# Reading a nanobody interface one mutation at a time: a designed binder for UPF0235 protein DCZ38_02075

The target is UPF0235 protein DCZ38_02075, a bacterial protein from a family whose name marks it as uncharacterised. The binder is a nanobody, a single antibody domain that usually grips its target with three loops: CDR1, CDR2 and CDR3. Every structure and every outcome below was computed by a model; nothing was measured in a lab.

Target sequence: MNKKITGAKFYTWNSNNLLLEAQIQTKANKNAFIGEHNNRLKIAITAAPTDGKANEHLIKFLAKYFGVSQNQVKIIKGLRSKLKSIMISSPKKNIDKFRSKLNGR

Starting nanobody: QVQLVESGGGLVQAGGSLRLSCAASGRTFSIYSMGWFRQAPGKERDIVAAITWEEGITYYADSVKGRFTISRDNAKNTVYLQMNSLKPEDTAVYYCNAETEDRRTGSYGESWGQGTQVTVSS

Predicted structure:
């Protein structure tokens, strides 16, 4: 049972850049942050898994949530994979507060 | 379709330096990002450093921050990793990675180098 998620490392900081380790679920009913699983943030998106549409949709979702322009969100690894490393420059939302809200559900 | 050619690995004394290079080549591609990953025996392959191609925005793993520097030369499709103050814990096979896009089709691709050994002796 994986109840111990305090201190989980789905994110790290590098100066003003936030790196998220994520697992993407496509074809969902709505865009949502699902939770932490295996040290990754599970993110549901409505887009189909084909071509760049899913990635573009994911980038838009993250940009809106973190209060940044889309060009501040870059998938640096896993462009063709459900397992992605995503860099967000200068996010406007507090990741620790976000994580606490996610875990309080 | 995109080939990555790595160089610069080897054996070095603790506290020493190495510079890794990785050149990307192929037909009709654009680079989205490049990076370096490493894998020590019995461990998973972990990100070391990455750089976005057009913006030049960098990421470093905590274990190398302040010691390693990633840079790129866009004209040569080449990424570099300057490794200073090397420790025995940095001993690993280092892999170059590129996330690319085919300019004709827009399809994404991922390429890996064959890996280069870095050994840091005490």
């Amino acid at each position: 049972m994986n109840k111990k998620i305090t201190g989980a490392k789905f994110y790290t900081w590098n100066s003003n850049n936030l790196l998220l380790e994520a697992q993407i679920q496509t074809k969902a009913n709505k865009n949502a942050f699902i939770g932490e699983h295996n040290n990754r943030l599970k993110i549901a998106i409505t887009a189909a898994p084909t071509d760049g549409k899913a990635n573009e949709h994911l980038i838009k979702f993250l940009a809106k949530y973190f209060g940044v322009s889309q060009n501040q969100v870059k998938i640096i690894k896993g462009l063709r994979s459900k397992l992605k490393s995503i860099m967000i420059s200068s996010p406007k939302k507090n990741i620790d507060k976000f994580r606490s809200k996610l875990n309080g559900r | 379709q995109v080939q990555l050619v790595e160089s610069g690995g080897g054996l070095v004394q603790a506290g020493g330096s190495l510079r890794l290079s990785c050149a990307a080549s192929g037909r009709t591609f654009s680079i989205y990002s490049m990076g370096w990953f490493r894998q020590a025996p019995g461990k998973e392959r972990d990100i070391v450093a990455a750089i976005t191609w057009e913006e030049g925005i960098t990421y470093y793993a905590d274990s190398v921050k302040g010691r390693f520097t990633i840079s790129r030369d866009n004209a040569k499709n080449t990424v570099y990793l300057q490794m200073n103050s090397l420790k025995p814990e940095d001993t690993a096979v280092y892999y170059c990675n590129a996330e690319t896009e085919d300019r004709r089709t827009g399809s994404y691709g991922e390429s890996w180098g064959q890996g280069t050994q870095v050994t840091v002796s005490s």

Residues are numbered sequentially along each chain, not by an antibody numbering scheme.

In its predicted pose, the starting nanobody lay along a target strand running from Lys74 to Lys77 and the loop that follows it, Gly78 to Arg80. From CDR1, Tyr32 rested on Lys74, Ile75 and Leu79, and both Tyr32 and Ser33 hydrogen-bonded to the strand's backbone. CDR2 placed Glu55 in a salt bridge with Lys74 and Tyr59 against Asn14 and Leu19. CDR3 supplied Glu99, bonded to the backbone of Gly78 and Leu79, Glu110, paired with Lys77, and Tyr108, which reached Gly52 and Asn55 on a helix.

Each candidate below was compared with the reference, meaning the best design so far. At the outset, that was the starting nanobody.

## Tyr32 to Trp

The first candidate changed Tyr32, in CDR1, to Trp. The mutation was predicted to compromise affinity for the target, and the reference stayed as it was.

In the reference, Tyr32 touched Lys74, Ile75 and Leu79 and hydrogen-bonded to the backbone of Ile75. The model found no dependable placement for the Trp version, so its contacts can't be read. Trp is aromatic too, but it is larger and lacks Tyr's hydroxyl, which may be why it fitted less well.

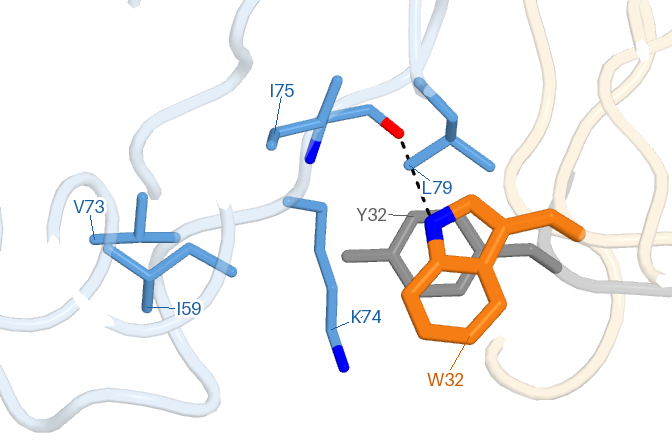
Tyr32 to Trp, with the old side chain in gray, the new one in orange and target residues including Lys74, Ile75 and Leu79 in blue. Throughout, dashed lines are the polar contacts of just the one model drawn; the text follows the consensus of the predictions, so the two can differ.

## Tyr32 to Asp

The same CDR1 position was next changed from Tyr to Asp. With Asp32, the overall complex was modelled as more loosely bound, so the reference was kept.

An acidic residue near the target's Lys74 might sound attractive, yet the model settled on no reliable pose. Asp is small and has no aromatic ring, so it probably could not replace Tyr32's broad contact with Ile75 and Leu79, whatever its charge offered.

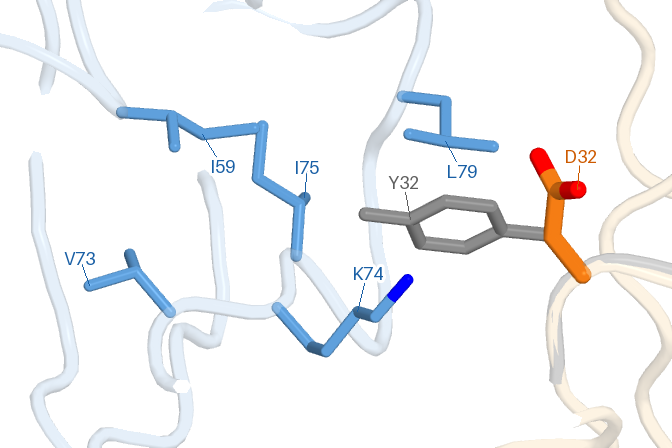
Tyr32 to Asp, laid onto the earlier design's pose, with target residues including Lys74, Ile75 and Leu79.

## Ser33 to Tyr

This candidate changed Ser33, the next residue along CDR1, to Tyr. Quick pass on Ser33 to Tyr: it was predicted to hurt binding, and the reference did not change.

Ser33's side chain had hydrogen-bonded to the backbone of the target's Ile76. No trustworthy arrangement emerged for Tyr33. Tyr also carries a hydroxyl, so the likelier problem is its bulk at a spot that had held a very small side chain.

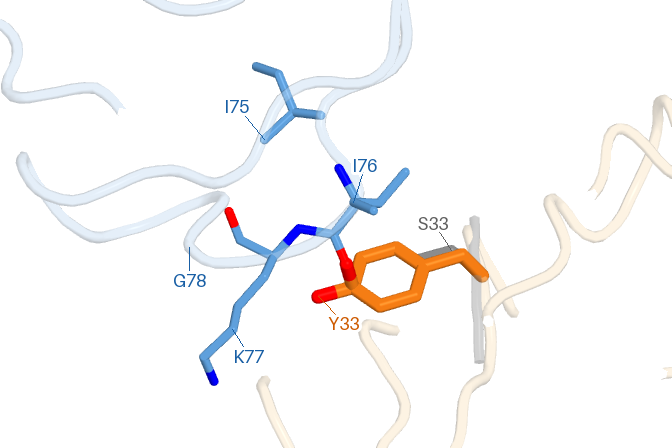
Ser33 to Tyr, with target residues Ile75, Ile76, Lys77 and Gly78.

## Tyr59 to Thr

Here Tyr59, in CDR2, became Thr. Binding to the target was predicted to rise by a large margin, and this candidate became the new reference, carrying Thr59 forward.

Tyr59 had rested on the target's Asn14 and Leu19, whereas Thr59 sat against Ile76. The whole pose shifted. Tyr32 gained a hydrogen bond to Lys74, Ser33 gained one to Lys77, and Ala50 came up against Lys77. In exchange, Tyr60 lost its backbone hydrogen bond to Asn14, and Glu110 lost its salt bridge with Lys77. A plausible reading is that the smaller Thr let the nanobody settle differently on the strand.

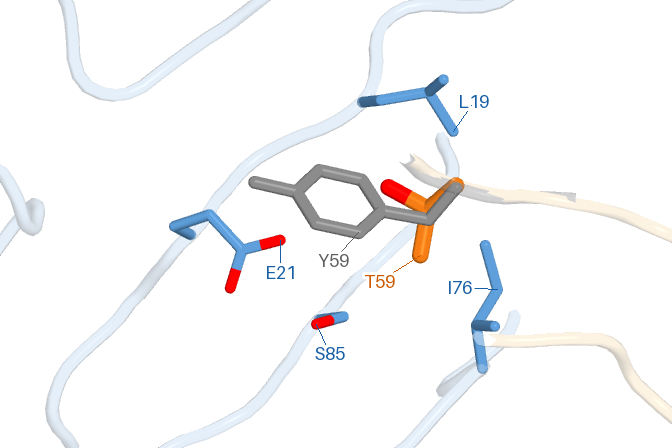
Tyr59 to Thr, with the old binder laid onto the new pose and target residues Leu19, Glu21, Ile76 and Ser85.

## Ser33 to Gly

Ser33 was revisited, this time as Gly. With this mutation installed, the nanobody was expected to prove a far inferior binder, and the reference was retained.

In the reference, Ser33 hydrogen-bonded to both the backbone of Ile76 and Lys77. Gly has no side chain to make either bond, which probably accounts for much of the loss. The model gave no firm pose for this version.

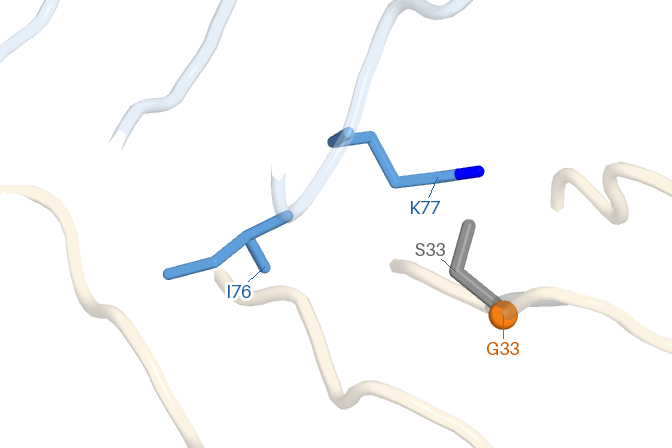
Ser33 to Gly, laid onto the earlier design's pose, with target residues Ile76 and Lys77.

## Tyr32 to Leu with Tyr108 to Trp

Two mutations came together: Tyr32 to Leu in CDR1 and Tyr108 to Trp in CDR3. The pair was predicted to compromise affinity severely, and neither was carried forward.

Tyr32 had bonded to Lys74 and to the backbone of Ile75 while covering Ile75 and Leu79. Tyr108 had lain against Leu79 and Arg80. Neither replacement had a readable position. Both remove a Tyr hydroxyl, which may have contributed, but the pair cannot show which mutation did more harm.

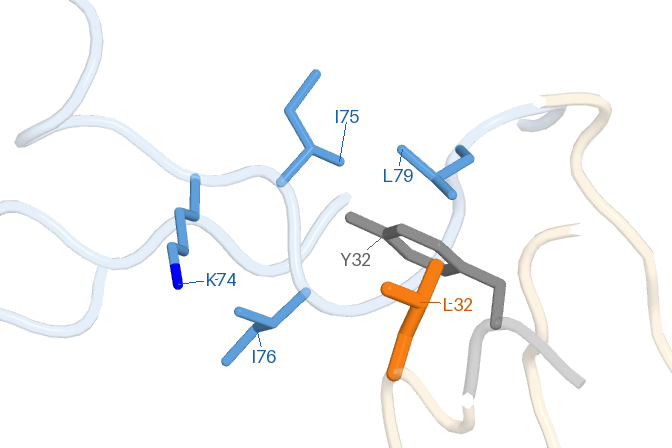
Tyr32 to Leu, one of the two mutations, with target residues Lys74, Ile75, Ile76 and Leu79.

## Thr59 to Tyr with Glu99 to Asn

This candidate returned position 59, in CDR2, to Tyr and changed Glu99, in CDR3, to Asn. With both in place, the complex was modelled as much more loosely bound, so Thr59 and Glu99 stayed.

Thr59 had sat against Ile76. Glu99 had formed a salt bridge with Lys77 and hydrogen bonds to the backbone of Gly78 and Leu79. No solid pose was found for the double mutant. Asn is polar but uncharged, so losing the salt bridge is a reasonable suspect, though the return to Tyr59 may share the blame.

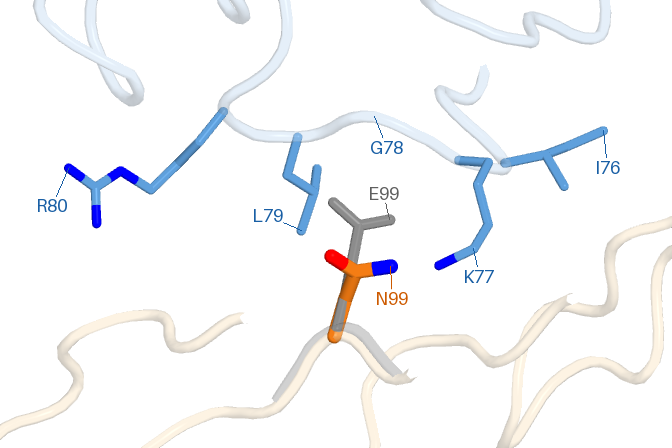
Glu99 to Asn, one of the two mutations, laid onto the earlier design's pose with target residues including Lys77, Gly78 and Leu79.

## Glu99 to Thr

Glu99 was now changed on its own, to Thr. Quick pass on Glu99 to Thr: it was predicted to hurt binding badly, and the reference held.

With only one mutation, the result points directly at this position. Thr can hydrogen-bond but carries no negative charge to pair with the target's Lys77, which is the likeliest reason for the drop. The model could not place the variant with any certainty.

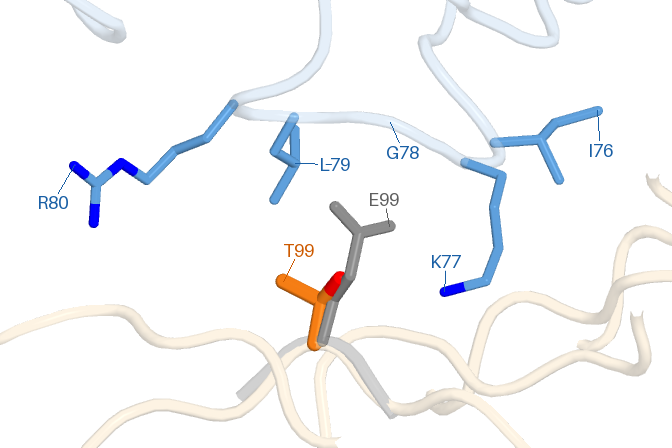
Glu99 to Thr, laid onto the earlier design's pose, with target residues including Lys77, Gly78 and Leu79.

## Ala98 to Lys

The neighbouring CDR3 residue, Ala98, became Lys. Binding was predicted to rise, and Lys98 was carried forward in a new reference alongside Thr59.

Position 98 itself hardly changed: both Ala and Lys made only a glancing approach to the target's Lys77. Elsewhere, Glu99 gained contact with Lys77, and Tyr108 gained contact with Asp51 and Gly52. Two Lys residues close together would not be expected to attract each other, so the local contacts don't explain the gain.

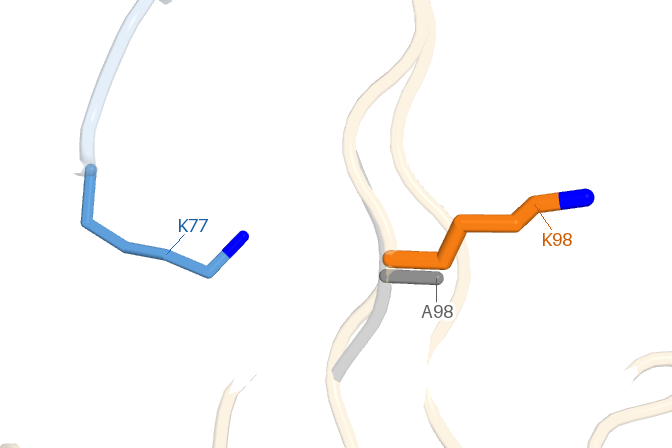
Ala98 to Lys, shown beside the target's Lys77.

## Tyr108 to Val

Tyr108, in CDR3, was changed alone to Val. With Val108 installed, the nanobody was expected to prove an inferior binder, and Tyr108 was kept.

This pose could be read. Tyr108 had touched Asp51, Gly52, Leu79 and Arg80 and hydrogen-bonded to Asn55. Val kept contact with Asp51, Leu79 and Arg80 but lost Gly52 and the bond to Asn55. Val is smaller and has no polar group, which fits both losses.

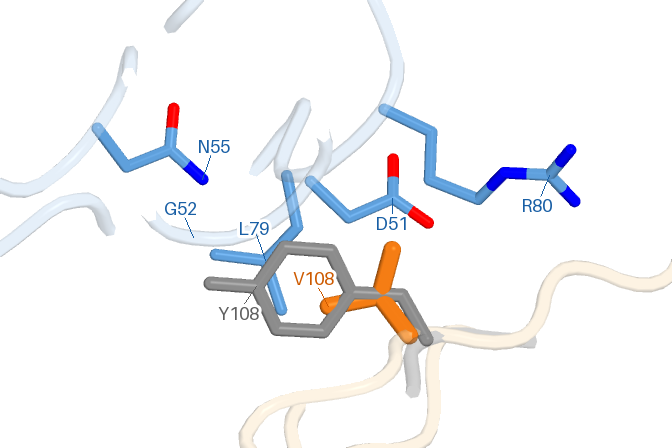
Tyr108 to Val, with target residues Asp51, Gly52, Asn55, Leu79 and Arg80.

## Lys98 to Ala with Tyr108 to Ser

This pair, both in CDR3, returned Lys98 to Ala and changed Tyr108 to Ser. Together they were predicted to compromise affinity severely, leaving the reference unchanged.

Lys98 had only skirted Lys77, while Tyr108 had spanned the helix and the loop. The new contacts were too uncertain to interpret. Ser keeps a hydroxyl but loses the aromatic ring, which may have cost much of Tyr108's contact surface. The two mutations' shares cannot be separated.

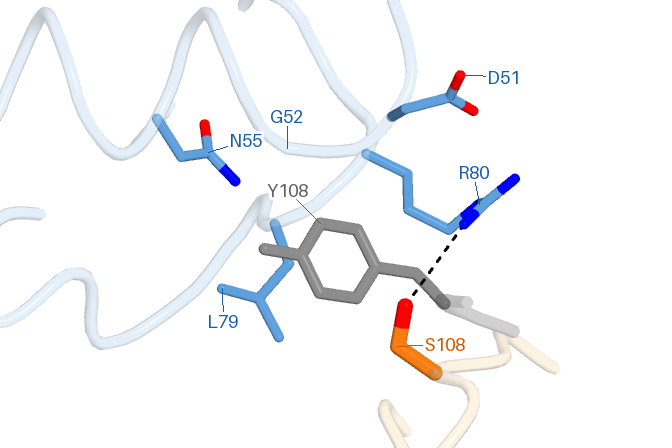
Tyr108 to Ser, one of the two mutations, with target residues Asp51, Gly52, Asn55, Leu79 and Arg80.

## Asn97 to Trp with Tyr108 to Trp

Two CDR3 residues, Asn97 and Tyr108, were both changed to Trp. With both, the overall complex was modelled as far more loosely bound, and neither mutation was kept.

Asn97 had touched and hydrogen-bonded to the target's Lys77, and Tyr108 had hydrogen-bonded to Asn55. The model offered no dependable pose. Two much bulkier side chains in one loop may simply have been hard to fit, but the result doesn't say which mattered more.

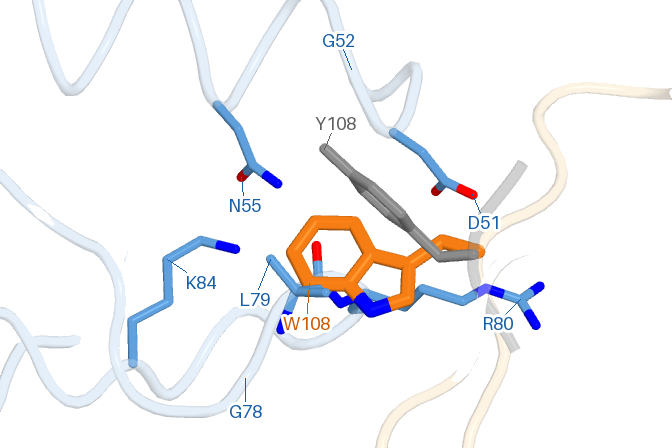
Tyr108 to Trp, one of the two mutations, laid onto the earlier design's pose with target residues including Asp51, Asn55, Leu79 and Arg80.

## Glu99 to Arg

Glu99 was changed to Arg, reversing its charge. Quick pass on Glu99 to Arg: it was predicted to hurt binding badly, so Glu99 remained.

In the reference, Glu99 paired with Lys77, touched Gly78 and Leu79, and bonded to the backbone of both. Arg would put a positive charge where the target already has one, so repulsion from Lys77 is the natural inference. Its actual contacts could not be resolved.

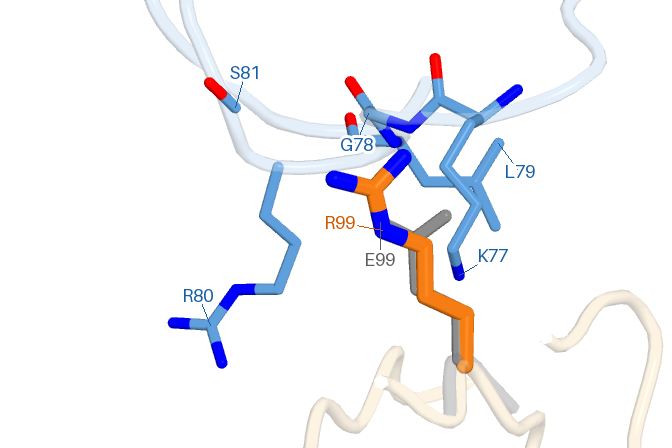
Glu99 to Arg, laid onto the earlier design's pose, with target residues including Lys77, Gly78, Leu79 and Arg80.

## Glu99 to Gly

The same CDR3 residue was then reduced to Gly. Binding was predicted to drop by a wide margin, and the reference stood.

Gly carries neither a charge for Lys77 nor a side chain to bond to the backbone of Gly78 and Leu79. That absence probably explains the result, although the variant's own pose was not settled.

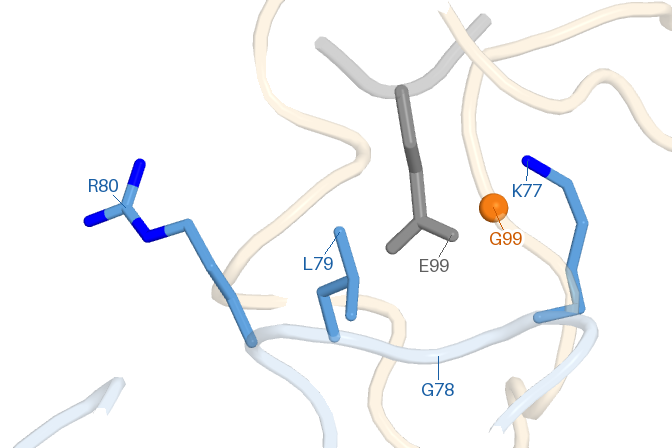
Glu99 to Gly, laid onto the earlier design's pose, with target residues Lys77, Gly78, Leu79 and Arg80.

## Tyr32 to Lys

Back in CDR1, Tyr32 was changed to Lys. With Lys32 installed, the nanobody was expected to prove an inferior binder, and Tyr32 was retained.

Lys32 kept only its contact with Leu79, losing the hydrogen bonds to Lys74 and to the backbone of Ile75. Other contacts went too: Ile57 with Lys74, Thr59 with Ile76, and Tyr108's hydrogen bond to Asn55. Placing a positive charge near the target's Lys74 is likely to be unfavourable.

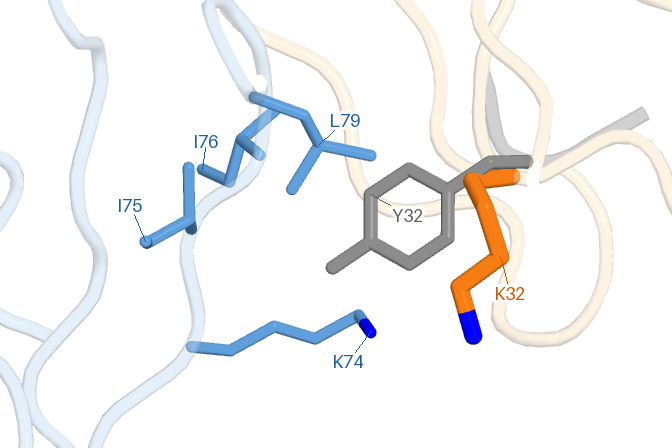
Tyr32 to Lys, with target residues Lys74, Ile75, Ile76 and Leu79.

## Ala50 to Lys

Ala50, in CDR2, was changed to Lys. The mutation was predicted to compromise affinity severely, and Ala50 stayed in the reference.

Ala50 had rested against the target's Lys77. Lys is much longer and positively charged, so crowding and repulsion are both plausible there. No reliable pose was available to tell them apart.

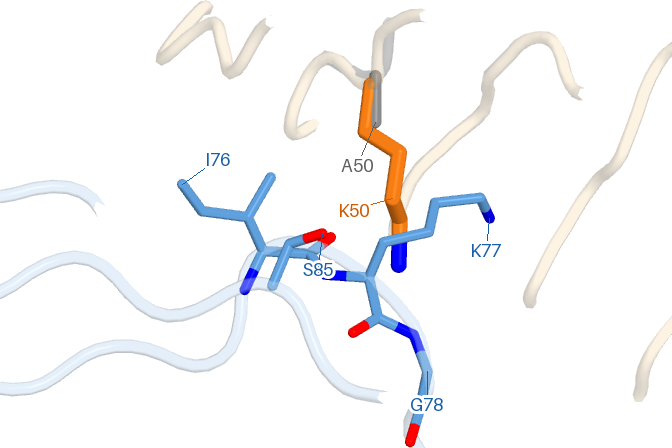
Ala50 to Lys, laid onto the earlier design's pose, with target residues Ile76, Lys77, Gly78 and Ser85.

## Ala50 to Ser with Thr100 to Ala

This candidate combined Ala50 to Ser in CDR2 with Thr100 to Ala in CDR3. With the pair, the complex was modelled as much more loosely bound, and both original residues were kept.

Ala50 had touched Lys77, while Thr100 had only grazed Leu79. Both changes are small, and the model gave no firm placement. The known contacts don't explain so large a drop, nor do they show which mutation drove it.

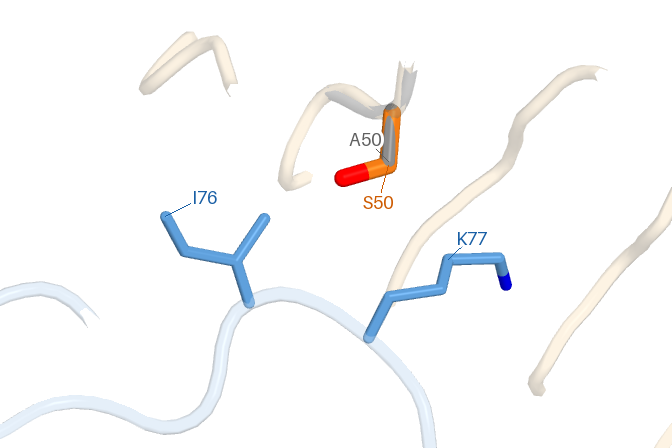
Ala50 to Ser, one of the two mutations, laid onto the earlier design's pose with target residues Ile76 and Lys77.

## Ser30 to Asn with Glu99 to Asp

Ser30, in CDR1, became Asn, and Glu99, in CDR3, became Asp. Quick pass on the pair: it was predicted to help binding, and both mutations joined Thr59 and Lys98 in a new reference.

Position 30 had no steady contact with the target before or after. Asp99 kept the salt bridge with Lys77 and the bonds to the backbone of Gly78 and Leu79, but touched less of the surface around them. Ile47 moved from Lys77 to Glu21, Thr59 gained Leu19, and Ser33 lost its bond to Lys77. Asp retains Glu's negative charge, which probably explains why the key pairing survived. The source of the gain itself remains unclear, since the mutations were not tested separately.

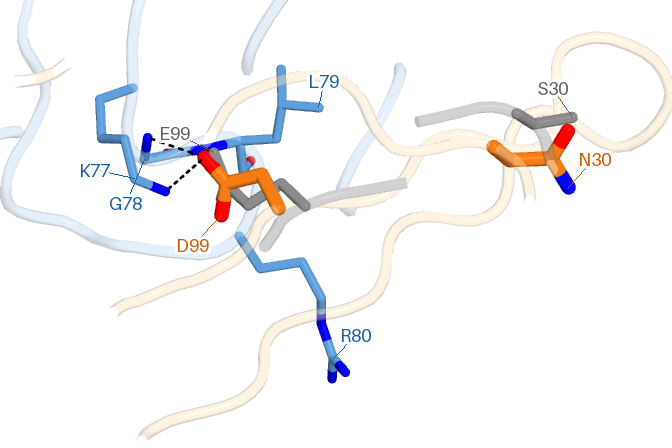
Ser30 to Asn with Glu99 to Asp, with target residues Lys77, Gly78, Leu79 and Arg80.

## Tyr32 to Phe

The last candidate changed Tyr32 to Phe, leaving the ring and removing the hydroxyl. Binding was predicted to drop, so Tyr32 was kept.

Phe32 still covered Ile75 and Leu79 and even reached Ile76, but the hydrogen bonds to Lys74 and to the backbone of Ile75 were gone. Thr52 also lost its contact with Lys74. As the hydroxyl is the only difference between the two side chains, its loss is the likely root of the decline.

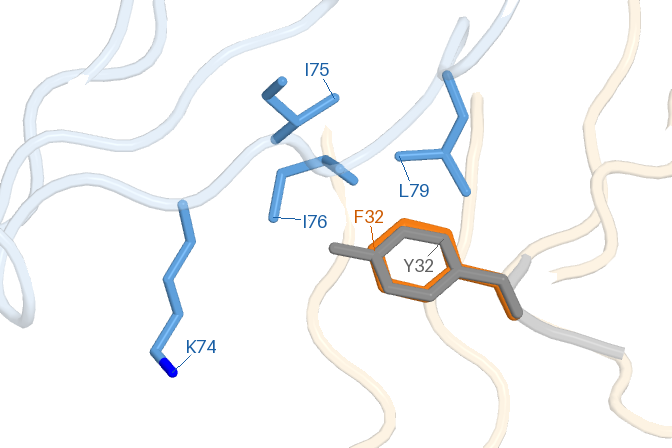
Tyr32 to Phe, with target residues Lys74, Ile75, Ile76 and Leu79.

## The final design

The best design overall was therefore the one carrying Ser30 to Asn, Tyr59 to Thr, Ala98 to Lys and Glu99 to Asp. It was predicted to bind far better than the starting nanobody, with a confidently modelled interface.

Final nanobody: QVQLVESGGGLVQAGGSLRLSCAASGRTFNIYSMGWFRQAPGKERDIVAAITWEEGITTYADSVKGRFTISRDNAKNTVYLQMNSLKPEDTAVYYCNKDTEDRRTGSYGESWGQGTQVTVSS

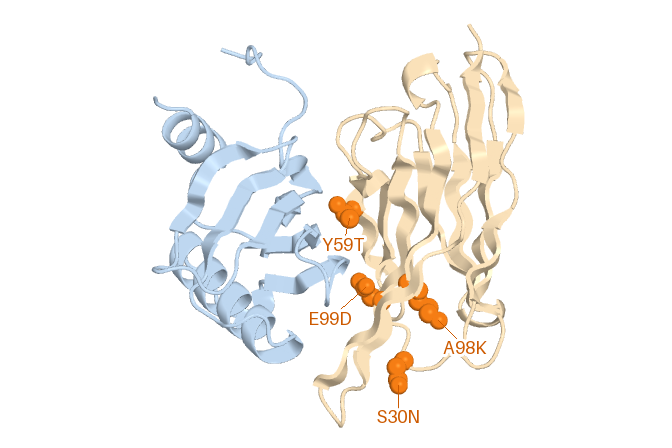
The whole final complex, with the target in pale blue, the binder in pale orange and the side chains that differ from the start as orange spheres.

## What this target wants from a binder

The predictions favor a binder that answers the target's positive charge and follows its exposed strand closely. Lys77 is the centre of the site. Position 99 faces it and appears to need an acidic side chain: Thr, Arg and Gly each failed there alone, and Asn failed as part of a pair. Asp is in the best design, but because it arrived with Asn30, its advantage over Glu is unproven. Glu55 with Lys74 and Asp46 with Arg40 extend the same acidic-to-basic pattern in the final model, though neither binder position was tested.

Position 32 favors Tyr, which combines an aromatic ring with a hydroxyl. Trp, Asp, Lys and Phe were all predicted to be worse individually, and Leu was worse in a pair. Position 33 favors a small side chain that can hydrogen-bond: Tyr and Gly both lost ground. Position 108 also seems to want Tyr, bridging the helix at Asp51 to Asn55 and the loop at Leu79 and Arg80. Val alone was worse, while the evidence against Ser and Trp comes only from pairs.

In CDR2, Thr at position 59 was strongly favored over the original Tyr. Position 50 did not tolerate Lys, and the doubt over Ser remains because Thr100 changed with it. Asn97 touches Lys77 in the final model, but its replacement by Trp was never tested alone. Lys98 helped for reasons the contacts don't reveal.

What to avoid, on these predictions, is added positive charge at positions 32, 50 and 99, bulk at position 33, and the loss of polar groups that reach the strand and its following loop. Lys98 is a reminder that the charge rule is local, not universal.